The target was the protein component of ribonuclease P from Flavobacteriales.

Target sequence: MTQKKFTYPTSDKLKSKKRIGQLFAEGKAVKSFPLRLIYIPINEEENVHRNFGVSVSKRNFRKAVHRNRVKRLMRECYRLNQHLLETPTNKGYALMMIYQNNELPEFNALMKATQKLLQKFQIAVSENPIPS

Starting nanobody, numbered sequentially along the chain: QVQLVESGGGLVQPGGSLRLSCAASGITFDFYTVGWYRQAPGKQRELVARSISDVITRYADSVKGRFTISRDNDKSTVYLQMNSLKPEDTAVYYCNIKVPDRRRLRLIDSWGQGTQVTVSS

This is the structural model for those sequences.
Amino acid sequence: MTQKKFTYPTSDKLKSKKRIGQLFAEGKAVKSFPLRLIYIPINEEENVHRNFGVSVSKRNFRKAVHRNRVKRLMRECYRLNQHLLETPTNKGYALMMIYQNNELPEFNALMKATQKLLQKFQIAVSENPIPS
Amino acid sequence: QVQLVESGGGLVQPGGSLRLSCAASGITFDFYTVGWYRQAPGKQRELVARSISDVITRYADSVKGRFTISRDNDKSTVYLQMNSLKPEDTAVYYCNIKVPDRRRLRLIDSWGQGTQVTVSS
Repeated sequence: MTQKKFTYPTSDKLKSKKRIGQLFAEGKAVKSFPLRLIYIPINEEENVHRNFGVSVSKRNFRKAVHRNRVKRLMRECYRLNQHLLETPTNKGYALMMIYQNNELPEFNALMKATQKLLQKFQIAVSENPIPS
Repeated sequence: QVQLVESGGGLVQPGGSLRLSCAASGITFDFYTVGWYRQAPGKQRELVARSISDVITRYADSVKGRFTISRDNDKSTVYLQMNSLKPEDTAVYYCNIKVPDRRRLRLIDSWGQGTQVTVSS
């Protein structure tokens, strides 16, 4: 029996090693300092709308407690802002959000960076973006 | 903390137009979902129009082609242009902003007091 994690529905969690490998090899990117989001489309035959994962490198944070704190903040910011994403239901994406700084983020700054990052992603994947 | 003030409601004949405004204080709109809802007597509050992060707009089917949501992020103001008004559009119109609540890890709706729109022959 598979145990579901409280912070993510099982269908949303980025688990596939193959998919993660494709993400880093072939993914497109958008950026909002200190964040980078890499993404690839999910096969239309799969019943998964979004897979989301976070990454914080050991090069930036040697201590696991610091990496885990940053990862938790990143997941929190994503959950609070995922409503900014309105892709068609028949088109999904695998997403990896990457923290690209060696300092612990301040929460409000990370929230703003996440909001801008997701806005850029939404523009990049929209068929008919709203003209400025 | 966030305060929303609607204006622009009134009495109008069928086929007429009104422009609703909602001014916000204590927040900037740039990356928030803002919108208009309405509630007729005895009915549930329903979505009219929504602007998501200044990128996406959504409309109820009953108002598509007649109503237009817009925003001025510099003035923290959202607008609803209502054209070709019908008696069915009679309702109290509410401005809404969805504000992330970190403590509850969810979105909290902030509402204005509402402005009455009456479409009557």

All structures and binding effects described here were predicted by computation, and none was measured.

The first variant carried Leu105Arg in the nanobody's CDR3, where leucine lay against target Glu76 and Leu80. Predicted binding was essentially unchanged, and the starting design remained the reference, the best design so far. Arg105 formed a backbone hydrogen bond to target Arg79 but also brought like charges together, and these effects may have cancelled.

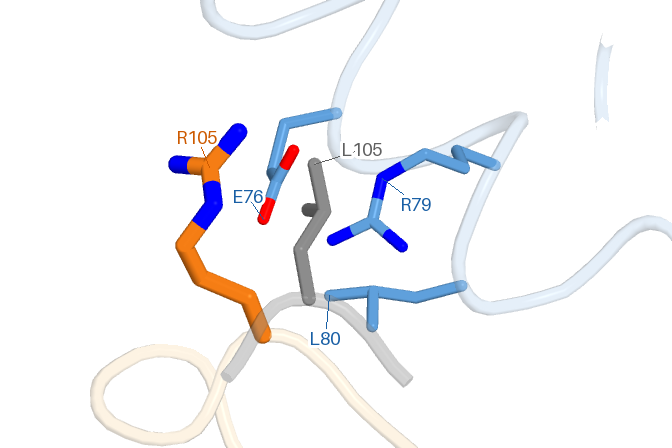
Leu105Arg, with the old side chain in gray, the new one in orange, and target Glu76, Arg79 and Leu80 in blue. Throughout, dashed lines are the polar contacts of just the one model drawn; the text goes by what most predictions agree on, which may be fewer bonds.

Thr57Glu in CDR2 was paired with Pro100Ala in CDR3. The threonine had no consistent contact, whereas the proline rested on target Leu80 and Met111. The pair was predicted to impair binding severely and was discarded. No reliable pose emerged, so the contacts could not show which edit was responsible.

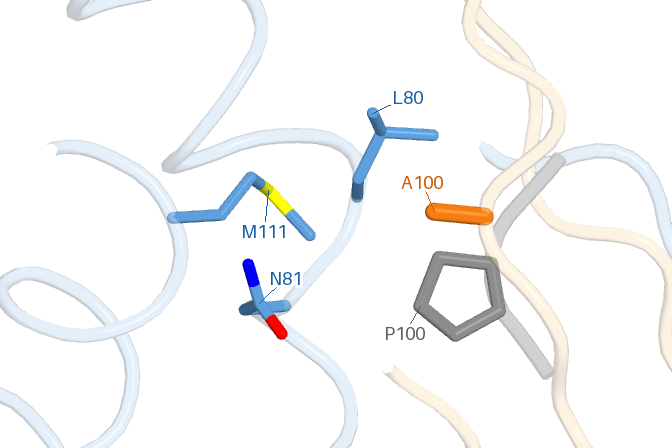
Pro100Ala beside target Leu80, Asn81 and Met111.

Pro100Ile was tried with Ser53Ala, which replaced a CDR2 serine that touched target Leu84 and made a backbone hydrogen bond to target Gln119. This variant was predicted to impair binding and was also dropped. Its placement was uncertain, and either the lost hydroxyl or the branched isoleucine could have been at fault.

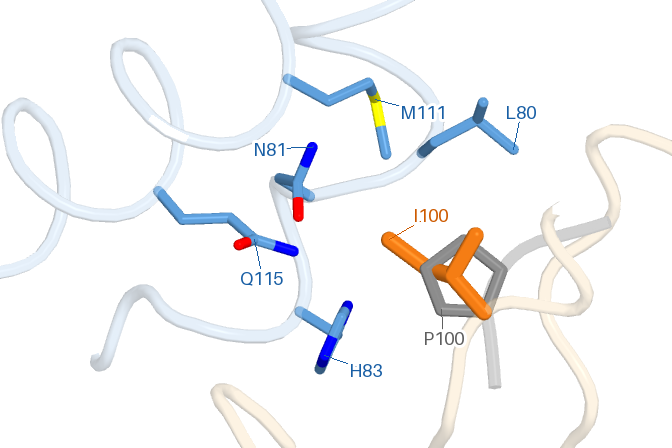
Pro100Ile near target Leu80, His83 and Met111.

Pro100Ala was then made alone, again removing the proline from target Leu80 and Met111. It was predicted to improve binding and became the reference. Ala100 kept the Leu80 contact while the nanobody shifted: its Phe31 reached target Leu84, and its Thr33 hydrogen-bonded to the backbone and side chain of target His83. Binder Arg102 lost target Phe107 and its salt bridge with target Glu76. A smaller, less constrained residue probably allowed better seating, which implicated Thr57Glu in the earlier loss.

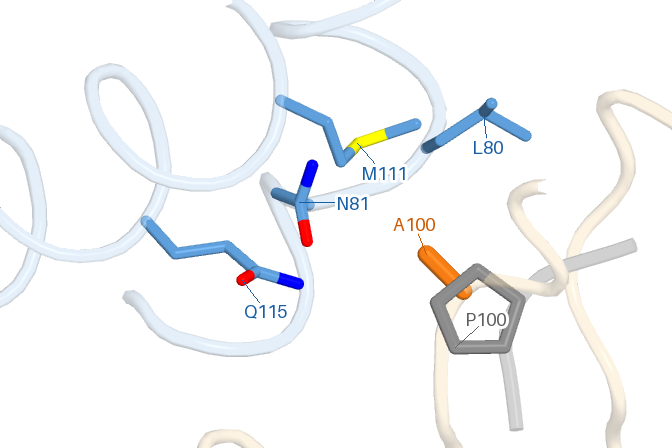
Pro100Ala with target Leu80, Asn81, Met111 and Gln115.

Val55Tyr enlarged a CDR2 residue that met target Gln119 and Ile123 and shared a backbone hydrogen bond with target Ile130. No clear change in binding was predicted, and valine was retained. Tyrosine added contact with target Gln122 and a hydrogen bond to the target Leu84 backbone, but the Ile130 bond disappeared, suggesting an even exchange.

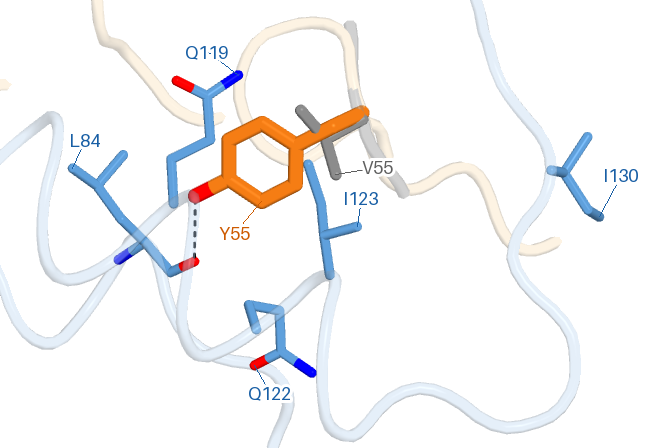
Val55Tyr among target Leu84, Gln119, Gln122, Ile123 and Ile130.

Tyr32Ile in CDR1 and Val99Ser in CDR3 altered residues that only grazed target His83 and, for the tyrosine, target Leu84. Together they were predicted to improve binding, and both entered the reference. The new side chains remained peripheral. Binder Leu105 gained a backbone hydrogen bond to target Arg79, while binder Val55 lost its bond to target Ile130. These contacts did not explain the gain, and neither edit could be credited separately.

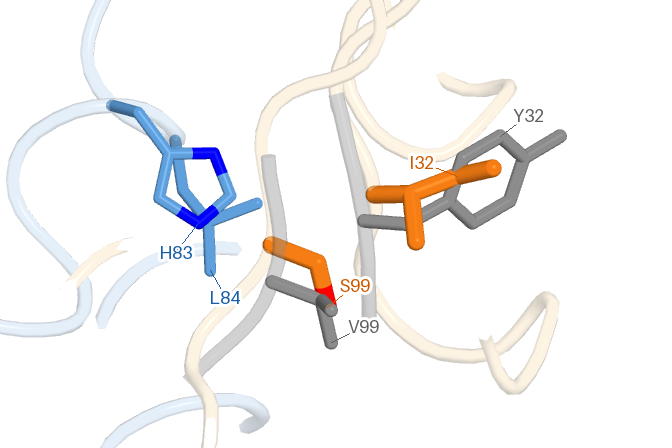
Tyr32Ile and Val99Ser near target His83 and Leu84.

Phe31Leu replaced the CDR1 ring that spanned target Leu84, Gln115, Lys116 and Gln119. The edit was predicted to impair binding greatly, and the reference stood. Leucine reached only Gln115, and binder Asp30 lost its salt bridge to target Lys112. The broad ring apparently covered the nonpolar stems of these long polar side chains in a way leucine could not.

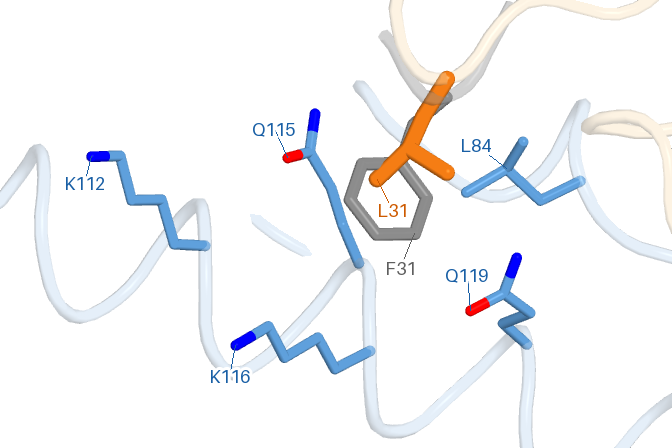
Phe31Leu facing target Leu84, Lys112, Gln115, Lys116 and Gln119.

The same Phe31Leu edit was combined with Ala100His, at the position touching target Leu80. The combination was predicted to impair binding and was not kept. His100 hydrogen-bonded to the Leu80 backbone and reached target Met111, while Leu31 touched target Gln115 and made a backbone hydrogen bond to target His83. The loss was smaller than with Phe31Leu alone, so histidine may have compensated in part.

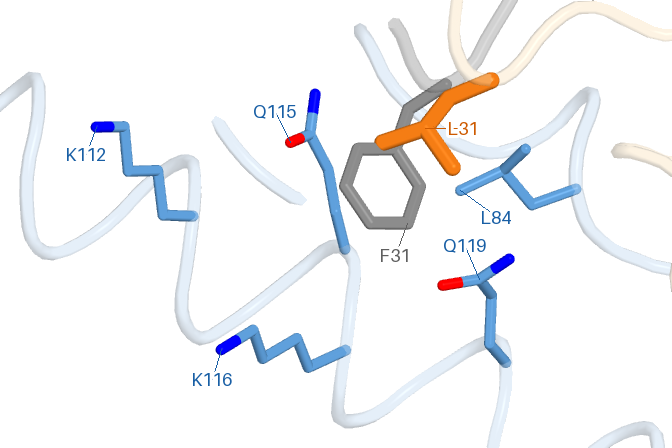
Phe31Leu with target Leu84, Gln115, Lys116 and Gln119.

Phe31Leu was also paired with Asp109Glu, which lengthened a CDR3 residue lacking any stable contact. A large impairment of binding was predicted, leaving the reference in place. The pose moved, bringing Glu109 to target Lys4 and Phe6, but Leu31 still missed target Lys116 and Gln119, and the binder's Asp30 salt bridge was again absent. Contacts near the target's amino terminus seemed a poor substitute for the ring.

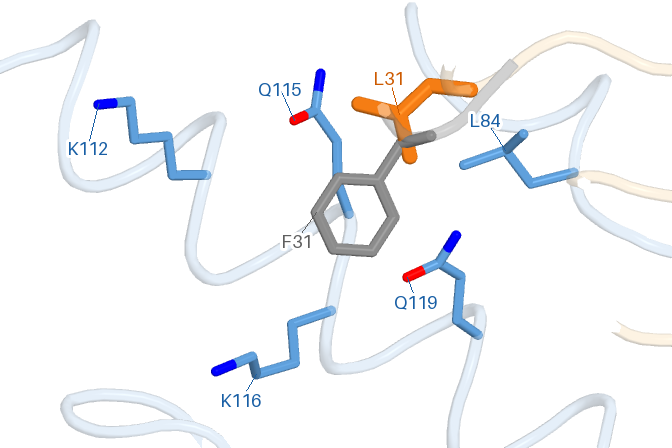
Phe31Leu set against target Leu84, Lys112, Gln115 and Gln119.

In CDR2, Ile52Leu changed a residue lying on target Leu84 and Glu86, and Val55Leu one lying on target Gln119 and Ile123. The two were predicted to impair binding and were set aside. Leu55 preserved its contacts, but Leu52 lost Leu84, and the binder's Asp30 and Phe31 lost target Lys112 and Gln119, respectively. Since position 55 had accepted tyrosine, the altered branching at 52 was the likelier cause.

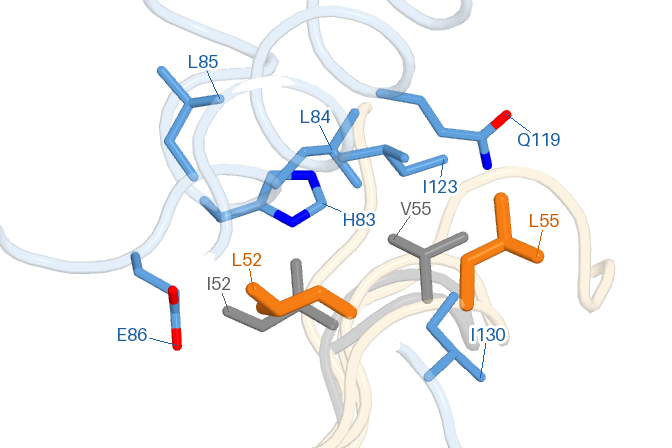
Ile52Leu and Val55Leu near target Leu84, Glu86, Gln119 and Ile123.

Phe31Ile and Ile32Val changed the ring covering target Leu84, Gln115, Lys116 and Gln119, along with its marginally engaged neighbour. The prediction was that binding would be strongly impaired, so neither was adopted. Ile31 held only Leu84 and Gln115, Val32 stayed peripheral, and the binder's Asp30 salt bridge broke. The resemblance to the leucine variants suggested that hydrophobicity alone was insufficient at position 31.

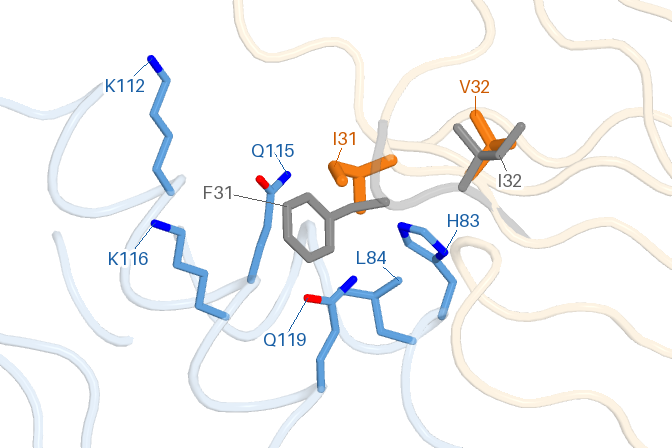
Phe31Ile and Ile32Val beside target His83, Leu84, Gln115, Lys116 and Gln119.

Thr33Ser and Ile52Gln altered the CDR1 threonine hydrogen-bonded to target His83 and the isoleucine against target Leu84 and Glu86. They were predicted to impair binding markedly and were rejected. The complex could not be modelled with confidence. Serine keeps a hydroxyl but may hold it less firmly, and polar glutamine may suit Leu84 poorly, although the effects could not be separated.

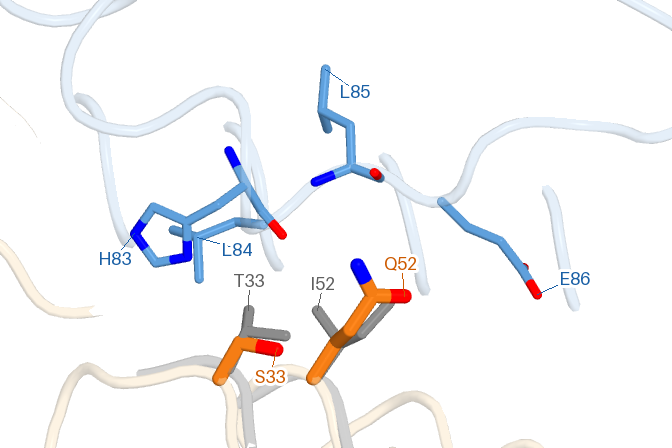
Ile52Gln and Thr33Ser, overlaid on the reference pose, with target His83, Leu84 and Glu86.

In CDR3, Leu105Ala was joined by Arg106Lys. The leucine touched target Phe107 and made a backbone hydrogen bond to target Arg79, while the arginine merely brushed target Leu80. Binding was predicted to stay about the same, and the reference was unchanged. Ala105 still met Phe107 without the hydrogen bond, and Lys106 remained marginal, implying that neither original side chain was essential.

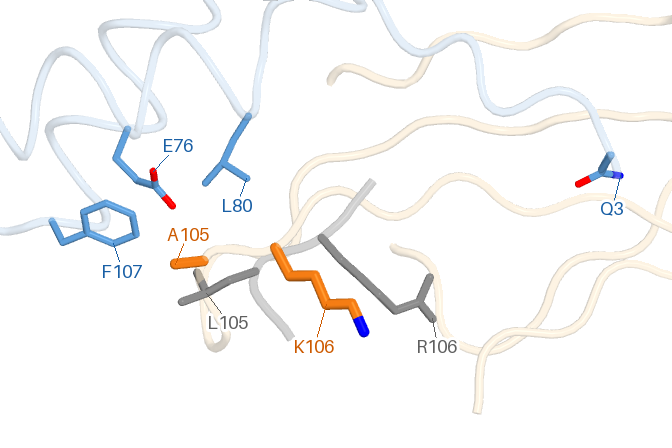
Leu105Ala and Arg106Lys near target Glu76, Leu80 and Phe107.

Ile56Tyr replaced a CDR2 residue resting on target Glu86, and Asp109Leu removed a charge with no persistent target partner. This pair was predicted to impair binding heavily and was abandoned. Tyr56 extended to target Gln122 and Ser126, binder Arg50 gained a salt bridge with Glu86, and Leu109 stayed unengaged. The added contacts left the loss unexplained, though Asp109 may have supported the shape of CDR3.

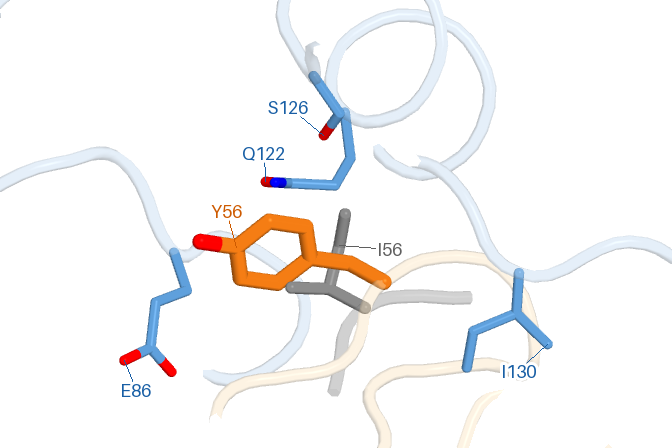
Ile56Tyr with target Glu86, Gln122, Ser126 and Ile130.

Leu105Arg returned alongside Leu107Tyr. Leu105 contacted target Arg79 and Phe107, and Leu107 lay against target Phe6 and His83. The variant was predicted to improve binding and became the reference. Arg105 kept only Phe107 and Tyr107 only His83, while binder Arg102 gained a hydrogen bond to target Gln115. An aromatic ring may suit the histidine, and arginine can lie favourably against phenylalanine. Leu105Arg had been neutral in the starting design, but neither edit was isolated in this background.

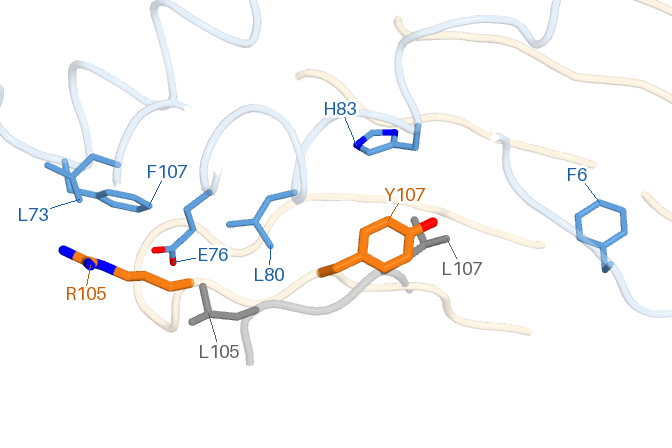
Leu105Arg and Leu107Tyr among target Phe6, Leu80, His83 and Phe107.

Ile52Tyr and Lys98Tyr put rings in place of the isoleucine on target Leu84 and Glu86 and the CDR3 lysine on target His83. Binding was predicted to be severely impaired, and the reference was kept. No dependable pose was obtained. Crowding around these adjoining target residues was plausible, but could not be assigned to either tyrosine.

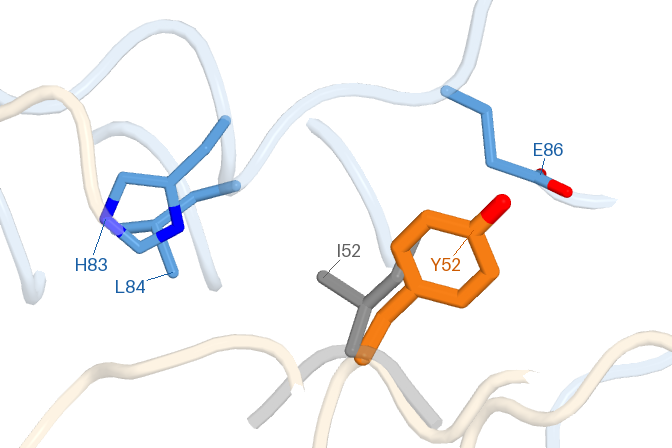
Ile52Tyr, overlaid on the reference pose, with target His83, Leu84 and Glu86.

Ser99Arg and Arg106Glu changed the charges of CDR3 residues at the fringe of target Leu80 and, for the serine, target His83. Predicted binding hardly moved, and the edits were not carried forward. Both new side chains stayed marginal, which probably explained the tolerance, and binder Arg58 gained a hydrogen bond to the backbone of target Asn128.

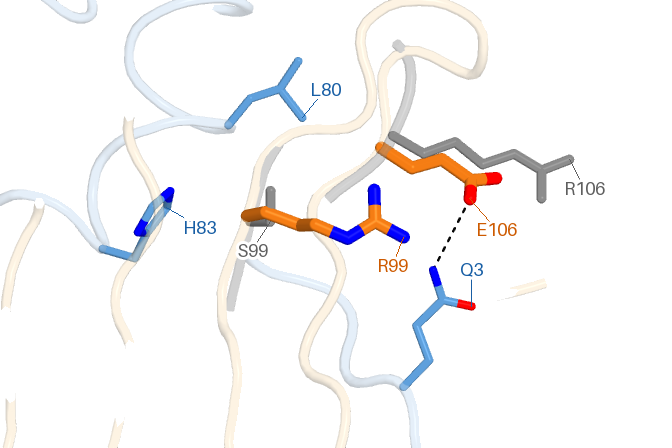
Ser99Arg and Arg106Glu near target Gln3, Leu80 and His83.

Ser99Ile replaced the same serine at the edge of target Leu80 and His83. It was predicted to impair binding, and serine was retained. Ile99 made no lasting contact, yet binder Arg102 moved from target Met111 and Gln115 to target Glu76 and Phe107, and binder Arg105 traded Phe107 for a backbone hydrogen bond to target Arg79. A branched hydrophobic residue here may have reshaped the loop, consistent with the earlier gain when valine was among the residues replaced.

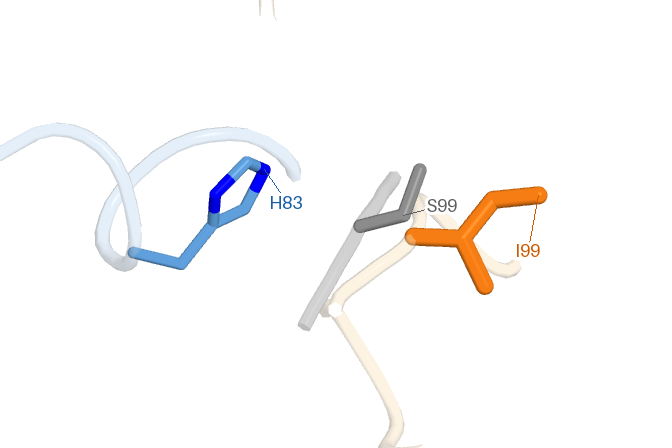
Ser99Ile beside target His83.

The best design combined Tyr32Ile, Val99Ser, Pro100Ala, Leu105Arg and Leu107Tyr. It was predicted to improve binding greatly over the start, with a confidently modelled interface.

Final nanobody: QVQLVESGGGLVQPGGSLRLSCAASGITFDFITVGWYRQAPGKQRELVARSISDVITRYADSVKGRFTISRDNDKSTVYLQMNSLKPEDTAVYYCNIKSADRRRRRYIDSWGQGTQVTVSS

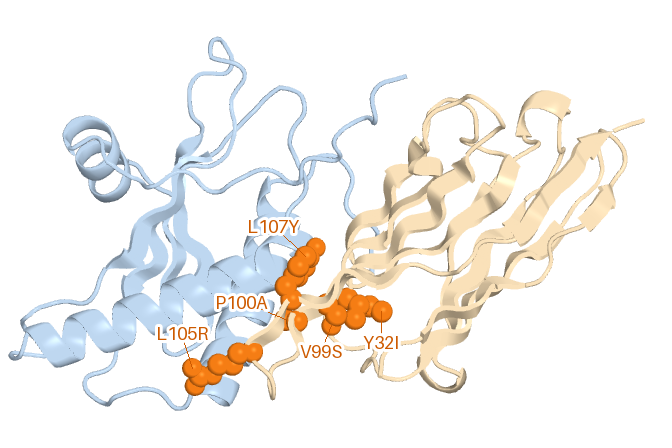
The final complex, with the target in pale blue, the nanobody in pale orange, and side chains that differ from the start as orange spheres.

The predictions favoured a binder anchored by phenylalanine at 31, covering target Leu84, Lys112, Gln115, Lys116 and Gln119, with Asp30 pairing with that Lys112. Around target His83, the preferred design offered hydrogen bonds from Thr33 and packing from Lys98 and Tyr107. In CDR2, it placed Ile52 against target Leu84, Ile56 and the positive Arg58 against target Glu86, and Ser53 and Val55 against target Gln119. In CDR3, alanine was favoured over proline at 100, facing target Leu80 and Met111, with Arg102 hydrogen-bonding to target Gln115. Binder positions 55, 105 and 106 appeared comparatively tolerant.

The predictions argued against aliphatic residues at binder position 31, isoleucine at 99 and probably glutamate at 57. They also discouraged replacing Ile52, although it was only ever changed in pairs. Added peripheral contacts did not by themselves improve predicted binding, so the safer course was to preserve the fit around target His83, Leu84 and the helix from Lys112 to Gln119.